User: The target is the KH-like domain of GTPase Der from Brucella suis biovar 1.

Target sequence: RRISTGRLNRWLEGVIAHQPPPAVSGRRLKVKYMTQVKTRPPGFVVSCSRPDAMPQSYVRYLINGLRETFDMPGVPIRLSLRTSD

Starting antibody Fv: VH: QITLKESGPTLVKPTQTLTLTCTFSGFSLSTKGIEVSWIRQPPGKALEWLASIRGSDKKLNNPSLKSRLTVTKDTSKNQVVLTMTNMDPVDTATYYCARNRQVYEYIFVTDIWGQGTLVTVSS VL: DIQMTQSPSSLSTSVGDRVTITCRASQDILELLAWYQQKPGKAPKLLIYAADKLQSGVASRFSGSGSGTDFTFTISSLQPEDVATYFCQQYLTTPFTFGQGTKLEIK

Predicted starting complex, target first:
């Protein structure tokens, strides 16, 4: 039910390397880490350089990847962005 | 028993620099999952988070104030210091230091507050 | 910045009554919300973290609920010592913003 931060970030590193977030307004969008903060429904925090610039399509891409990789088909997943530490 | 106490000047003139020291006991910044933060409350207004610092020297600052704020620590003395430049009458507030506790990886909540010190900025 | 809006701004009620205070976030903060009590002339005290978790040493008449954007704080049976201002805080992202507070008084 809870995915360890280590597993999440190994997965995230691969996802970012394979398909990085798009540049927005000519500036790179960087994703630093992911952590799970709730389980019913699963809720995740993603740290990124510019949360307000993250395309909704990329957020959906991450959510779909989570469902596929961690065997959560049809599960409502919540994902919230925070500014990088 | 965990305590935090704010010390420094209570009256500052406009344009001057405020320096406040937080002295705490009952915990150490070297403990994993612990931060110290600064929060202020202008009279009759909402609390405003200013900055946080960890033993690793990781720092967070309120973006609206980051050019004016400096937070430093001395782990061996159990002290954290806030420096805030170019003070203005609107900065009049009670200033608190507080302990933050890790509740999830990378996520902290403020769990213990100091008594606060009123700082008045006036000509 | 995430705006935190509390309702009501003040409340006057009787000992033994159920008290409900709400907090709304301007965007989804999951369950990363805390409730504080501040008595006059005193520092704030953490009551509830992660929206619904009771802080150690806090009386069980205090509770919280909610997720996402809408959160509720409840005192099941108001006691005289509960006269205070109560406020919420989101800790999802910087700046970690607070609600404006709710003053609770006894009739």
């Amino acid at each position: 039910r809870r995915i360890s931060t280590g597993r999440l970030n190994r997965w995230l590193e691969g996802v970012i390397a394979h398909q990085p977030p798009p540049a927005v307004s000519g500036r790179r969008l960087k994703v630093k880490y992911m952590t799970q903060v709730k389980t019913r429904p699963p809720g995740f925090v993603v740290s990124c350089s510019r949360p307000d610039a993250m395309p909704q399509s990329y957020v959906r891409y991450l959510i779909n990847g989570l469902r596929e990789t961690f065997d959560m088909p049809g599960v409502p997943i919540r994902l919230s962005l925070r500014t990088s530490d | 028993q965990i305590t935090l106490k704010e010390s420094g000047p209570t009256l500052v003139k406009p344009t001057q620099t405020l320096t406040l020291t937080c002295t705490f006991s009952g915990f150490s910044l070297s403990t994993k999952g612990i931060e110290v933060s600064w929060i202020r409350q202008p009279p009759g207004k909402a609390l405003e988070w200013l900055a946080s610092i960890r033993g690793s020297d990781k720092k967070l600052n309120n973006p609206s104030l980051k050019s004016r704020l400096t937070v430093t620590k001395d782990t061996s003395k159990n002290q954290v210091v806030l420096t805030m430049t170019n003070m203005d009458p609107v900065d009049t507030a009670t200033y608190y230091c507080a302990r933050n506790r890790q509740v999830y990886e990378y996520i902290f909540v403020t769990d213990i507050w100091g008594q606060g010190t009123l700082v008045t900025v006036s000509s | 910045d995430i705006q935190m809006t509390q309702s009501p701004s003040s409340l006057s009620t009787s000992v033994g009554d159920r008290v409900t205070i709400t907090c709304r976030a301007s965007q989804d903060i999951l369950e990363l919300l805390a409730w504080y009590q501040q008595k006059p002339g005193k520092a704030p005290k953490l009551l509830i973290y992660a929206a619904d978790k009771l802080q150690s040493g806090v009386a069980s008449r205090f509770s919280g609920s909610g997720s996402g954007t809408d959160f509720t704080f409840t005192i099941s049976s108001l006691q005289p010592e509960d006269v205070a201002t109560y406020f919420c805080q989101q800790y999802l992202t910087t700046p970690f913003t607070f609600g404006q507070g709710t003053k609770l008084e006894i009739k």

Reply: All structures and binding outcomes discussed here are computed predictions, not measurements.

User: Numbering runs sequentially along each chain, with antibody residues prefixed H: or L: and target residues bare. Should L:D28Q with L:T94Y be considered a downgrade from the start?

Reply: No, it is predicted to be essentially a lateral move. In CDR-L1, L:D28 forms a salt bridge with R78 and a backbone hydrogen bond with S80, while the neutral glutamine only grazes them. L:L30 also loses V37 and G43. In CDR-L3, the tyrosine rests against T83, which the threonine hardly reaches, and bonds to the S84 backbone. Gains and losses may cancel, and the start remains the incumbent.

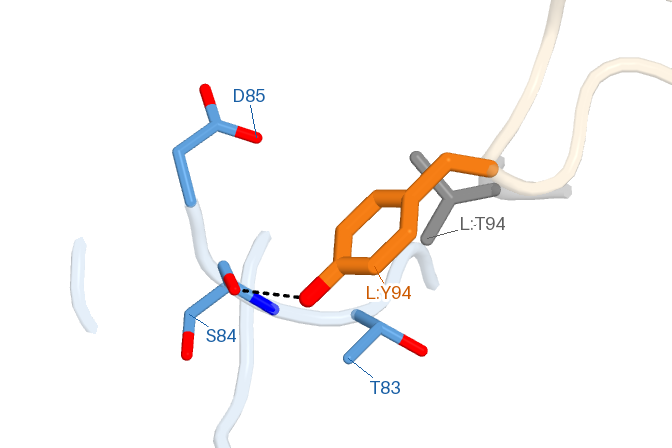
L:T94Y beside T83, S84 and D85, with the old side chain gray, the new one orange and target residues blue. Only one of the repeated predictions is pictured each time, with dashes for its possible hydrogen bonds; the text counts only contacts that most of the models share.

User: With H:E105S and L:E31Y, is binding tightened or loosened?

Reply: Loosened, by the look of the prediction. In the incumbent, H:E105 in CDR-H3 lies against T5, and L:E31 in CDR-L1 against K38. With both acids replaced, the antibody sits differently: the serine touches Y61 and makes a backbone hydrogen bond to it, while the tyrosine meets T69 and bonds to the E68 backbone. This trial cannot separate their effects.

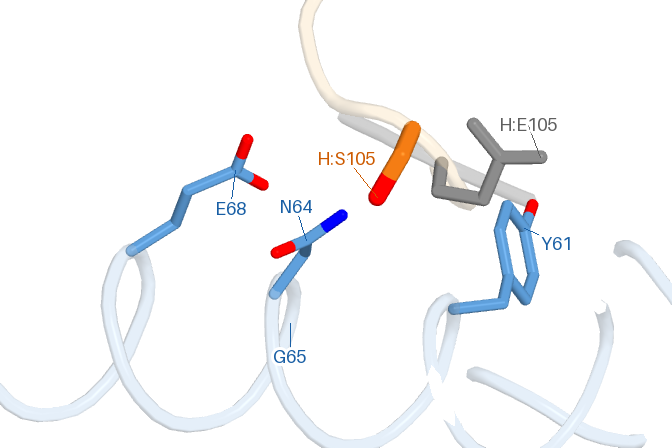
H:E105S with target Y61, N64, G65 and E68, the old binder overlaid on the new pose.

User: Assess whether H:Y106R with L:L30I damages binding.

Reply: It does; predicted binding suffers. The CDR-H3 arginine keeps the tyrosine's contact with Y33 and backbone bond to R82, and adds a backbone bond to Y33. The CDR-L1 isoleucine trades R78 for K38 and F44. Elsewhere, H:E105 gains Y33 and T35, but L:Y91 loses its backbone bond to R82. The added contacts do not make a better design, and the cause of the decline is unclear.

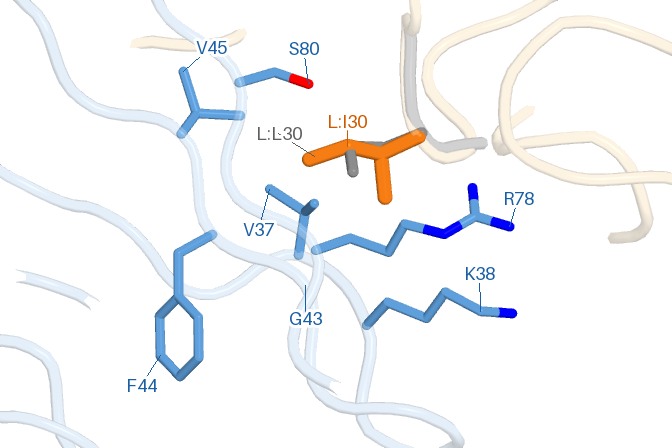
L:L30I among target V37, K38, G43, F44, V45, R78 and S80.

User: Is the H:K58R variant going to bind worse?

Reply: No, it is expected to bind about equally. This CDR-H2 lysine bonds to the D85 backbone but sits near the like charge of K32. Arginine lies against D85 and forms a salt bridge with it, and H:E105 gains a backbone bond to T35. Perhaps offsetting this, H:I107 loses V45 and L:L30 loses G43. The incumbent stays.

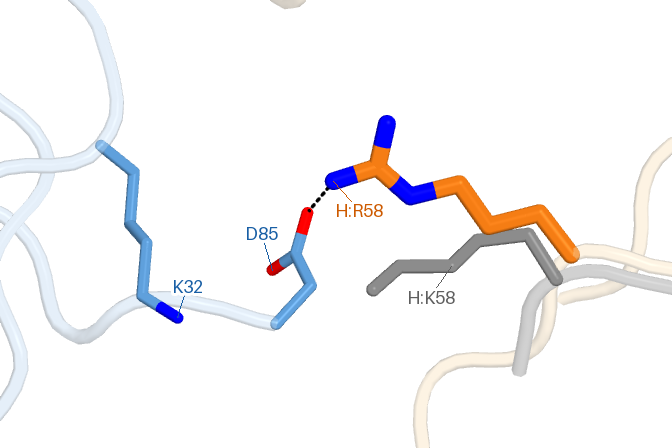
H:K58R with target K32 and D85.

User: True or false: relative to the incumbent, H:Y106G with L:F96Y would favor binding.

Reply: False; it is predicted to disfavor binding strongly. Glycine removes the ring that lies against Y33 and may make CDR-H3 floppier. The CDR-L3 mutation adds a hydroxyl to L:F96, which only brushes R82. No reliable pose emerges, so the lost ring is just a suspect.

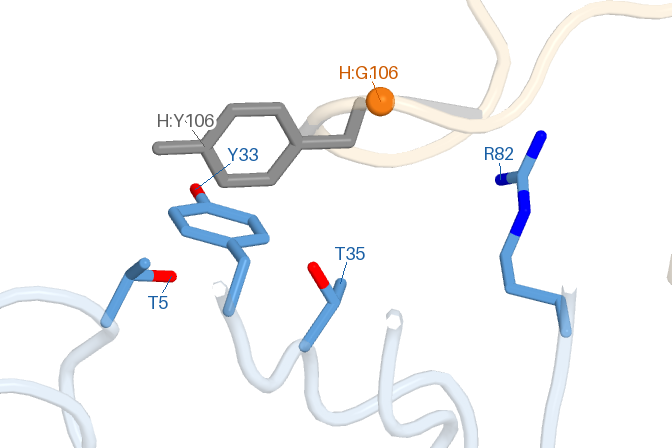
H:Y106G with target T5, Y33, T35 and R82.

User: Does H:E105D with H:Y106G weaken or strengthen the association?

Reply: It greatly weakens the modelled association. Aspartate shortens the acid that meets T5, glycine again strips the ring from Y33, and the antibody cannot be placed with confidence. Two large setbacks now share H:Y106G, which suggests the tyrosine matters, although neither isolates it.

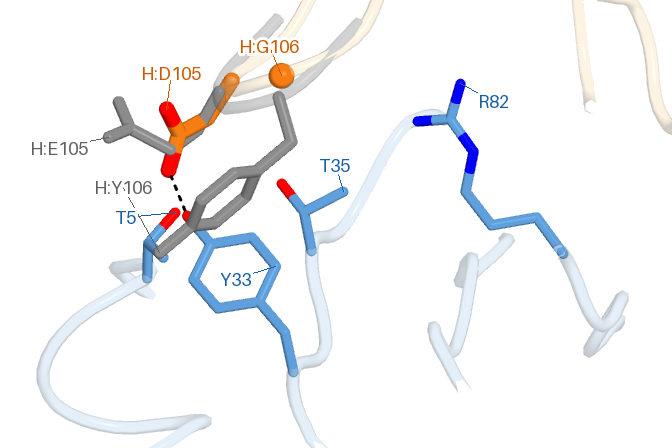
H:Y106G and H:E105D with target T5, Y33, T35 and R82.

User: Should L:E31Y alone be considered a downgrade?

Reply: No, it is a slight predicted upgrade and becomes the incumbent. Where glutamate simply touches K38, tyrosine lies against V37 and K38 and hydrogen-bonds to both backbones. CDR-H3 also gains contacts, H:Y104 with R2, H:E105 with T35 and H:I107 with V37, while L:L30 releases V37 and G43. A fuller grip on this target strand may explain the gain. The earlier setback with this tyrosine therefore points to H:E105S or to the pairing.

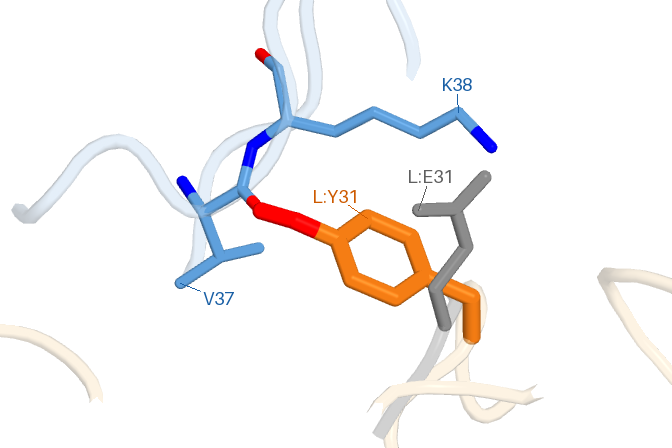
L:E31Y with target V37 and K38.

User: With L:L30T and L:Y31F, is binding tightened or loosened?

Reply: Loosened a great deal, going by the prediction. Threonine is smaller and more polar than the leucine lying across R78 and S80. Phenylalanine lacks the hydroxyl that tyrosine can offer the backbone at V37 and K38. Either loss could matter, and there is no trustworthy pose to help decide.

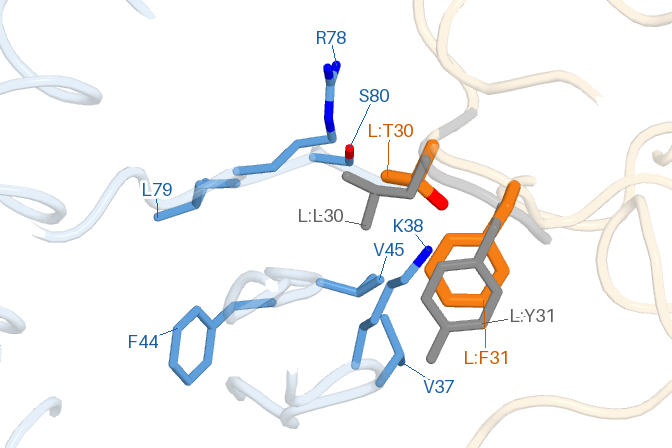
L:L30T and L:Y31F with target V37, K38, F44, V45, R78, L79 and S80.

User: Assess whether H:I107F damages binding.

Reply: It does; predicted binding suffers badly. The incumbent's CDR-H3 isoleucine fits against T35 and V37, whereas the phenylalanine variant finds no dependable pose. Both residues are hydrophobic, so this single mutation suggests a limit on size or shape that a rigid ring exceeds.

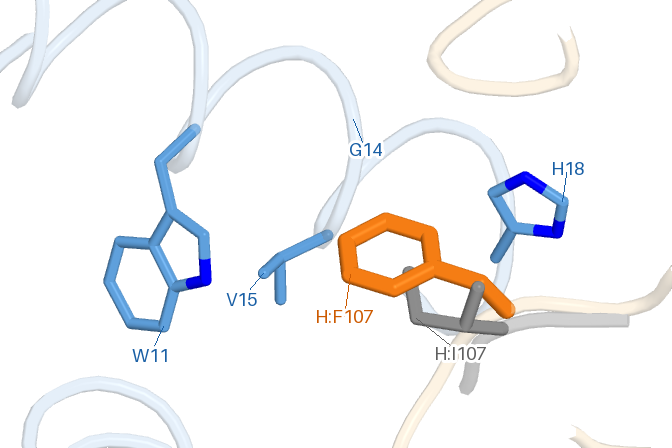
H:I107F with target W11, G14, V15 and H18, the old binder overlaid on the new pose.

User: Is the L:D28V variant going to bind worse?

Reply: Yes, slightly worse in the prediction. Valine makes a backbone bond to S80 but cannot keep the salt bridge with R78. H:Y104 also loses R2, and H:I107 loses V37. A new salt bridge from L:D52 to K38 and a contact between L:L30 and F44 may soften the cost.

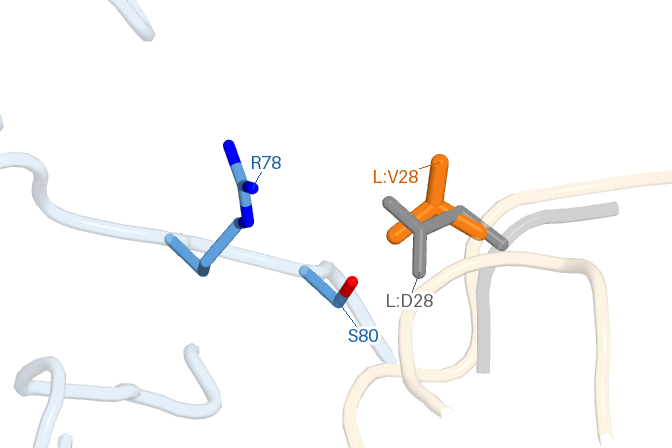
L:D28V with target R78 and S80.

User: True or false: H:Y104Q with H:E105D would favor binding.

Reply: True, by a slight predicted margin, and both join L:Y31 in the incumbent. Glutamine keeps the tyrosine's contact with V37 but gives up R2. Aspartate loses the backbone bond to T35, yet stays against T5 and now hydrogen-bonds to it. The shorter acid may suit that helical threonine, though neither mutation can take sole credit.

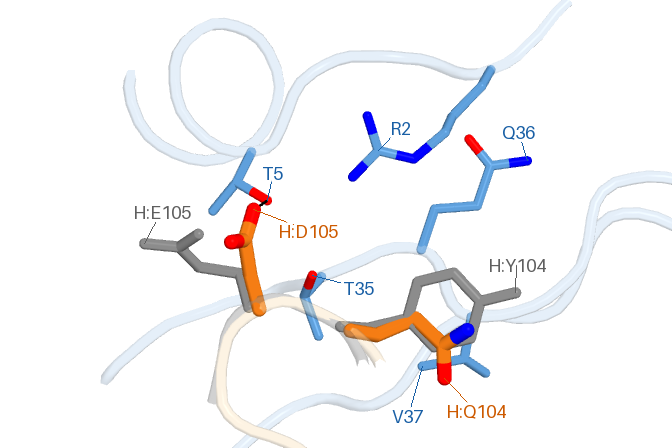
H:Y104Q and H:E105D with target R2, T5, T35, Q36 and V37.

User: Does L:Y31D with L:T93N weaken or strengthen the association?

Reply: It greatly strengthens the computed association, and this variant becomes the incumbent. Aspartate gives up the tyrosine's backbone bonds and V37 contact, but places a negative charge against K38. Its neighbor L:L30 gains V37, G43 and F44, possibly because the smaller residue leaves room. In CDR-L3, asparagine keeps the threonine's R82 contact and bond to the T83 backbone, and its amide allows another hydrogen bond to T83. Either mutation, or both, could supply the gain.

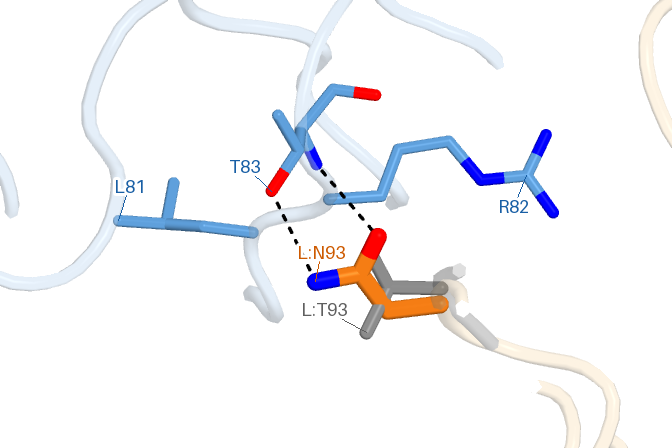
L:T93N with target L81, R82 and T83.

User: Should H:I107Q be considered a downgrade from the incumbent?

Reply: Yes, a predicted downgrade. Glutamine touches V37 as isoleucine does and adds a hydrogen bond to R82, while H:D105 loses its close fit against T5. The new bond may not repay the cost of putting a polar amide beside hydrophobic V37. Together with the phenylalanine result, this suggests a preference for a compact aliphatic side chain.

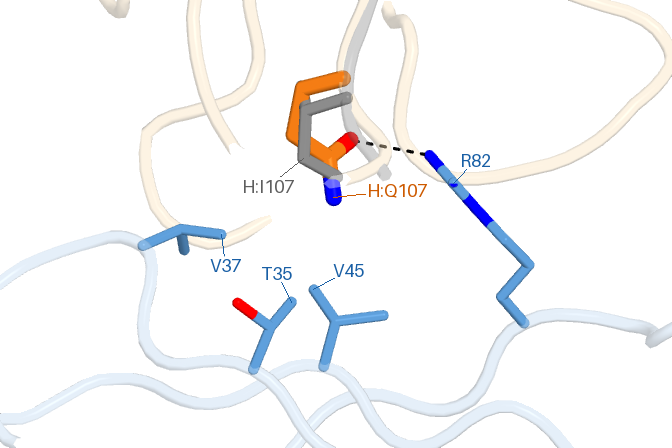
H:I107Q with target T35, V37, V45 and R82.

User: With H:Q104D and H:Y106R, is binding tightened or loosened?

Reply: Sharply loosened, as modelled. Aspartate stays against V37 but exchanges glutamine's bond to that backbone for a salt bridge with R2. Arginine keeps Y33 and R82 but loses the tyrosine's contacts with T5 and T35. H:D105 shifts from T5 to Y33, and H:I107 leaves V37, although H:R54 and H:K58 gain bonds to D85. The new polar contacts apparently cannot replace the lost packing. Both variants carrying H:Y106R decline, but each has a second mutation.

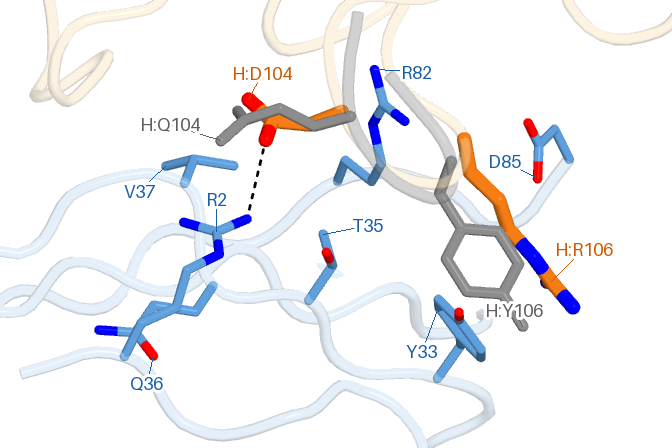
H:Y106R and H:Q104D with target R2, Y33, T35, Q36, V37, R82 and D85.

User: Assess whether L:L32V with L:N93F damages binding.

Reply: It does; expected binding suffers severely. Valine shortens the CDR-L1 leucine that reaches V37. Phenylalanine puts a bulky ring in place of the amide that lies against R82 and bonds to T83. The resulting pose is too uncertain to show which matters more.

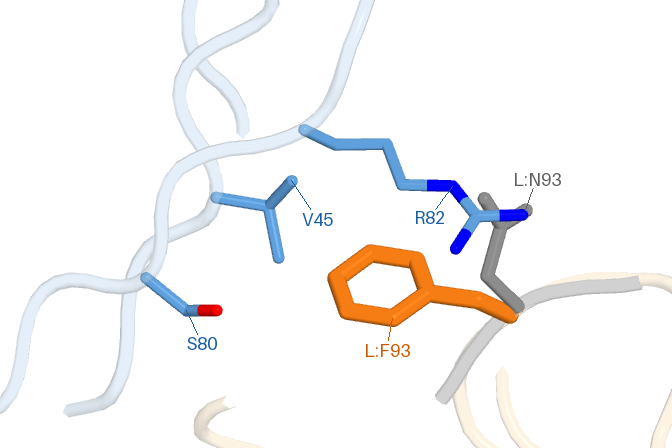
L:N93F with target V45, S80 and R82, the old binder overlaid on the new pose.

User: Which design is best overall, and what does this target want from a binder?

Reply: The best carries H:Y104Q, H:E105D, L:E31D and L:T93N. It is predicted to bind far better than the start, with a confidently modelled interface.

Its sequence: VH: QITLKESGPTLVKPTQTLTLTCTFSGFSLSTKGIEVSWIRQPPGKALEWLASIRGSDKKLNNPSLKSRLTVTKDTSKNQVVLTMTNMDPVDTATYYCARNRQVQDYIFVTDIWGQGTLVTVSS VL: DIQMTQSPSSLSTSVGDRVTITCRASQDILDLLAWYQQKPGKAPKLLIYAADKLQSGVASRFSGSGSGTDFTFTISSLQPEDVATYFCQQYLNTPFTFGQGTKLEIK

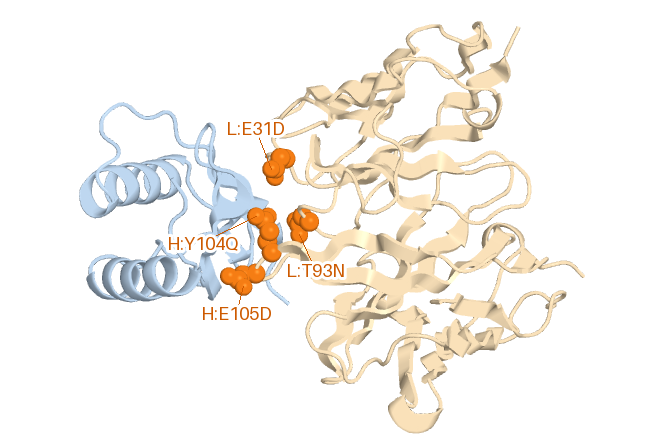
The whole final complex, with the target pale blue, the binder pale orange and side chains that differ from the start as orange spheres.

The predictions favor a binder that covers the target's strands around V37 and R82 with CDR-H3, CDR-L1 and CDR-L3. In the heavy chain, they favor tyrosine at H:106, spanning T5, Y33 and T35, and a compact aliphatic residue at H:107 against V37. Glutamine at H:104 and aspartate at H:105 help slightly as a pair, bonding to the V37 backbone and T5. At H:58, lysine and arginine serve about equally near D85.

In the light chain, leucines L:L30, L:L32 and L:L92 supply packing, and L:Y91 and L:L92 make backbone bonds to R82. An acid at L:28 facing R78 is mildly preferred to valine. The largest predicted gain comes from pairing a short acid at L:31, beside K38, with an amide at L:93, bonded to T83.

The clearest things to avoid are phenylalanine and glutamine at H:107. Paired mutations also argue, less directly, against glycine or arginine at H:106, serine at H:105, smaller residues at L:30 or L:32, and phenylalanine at L:31 or L:93. The predictions generally favor extra hydrogen bonds and salt bridges only when the surrounding packing survives.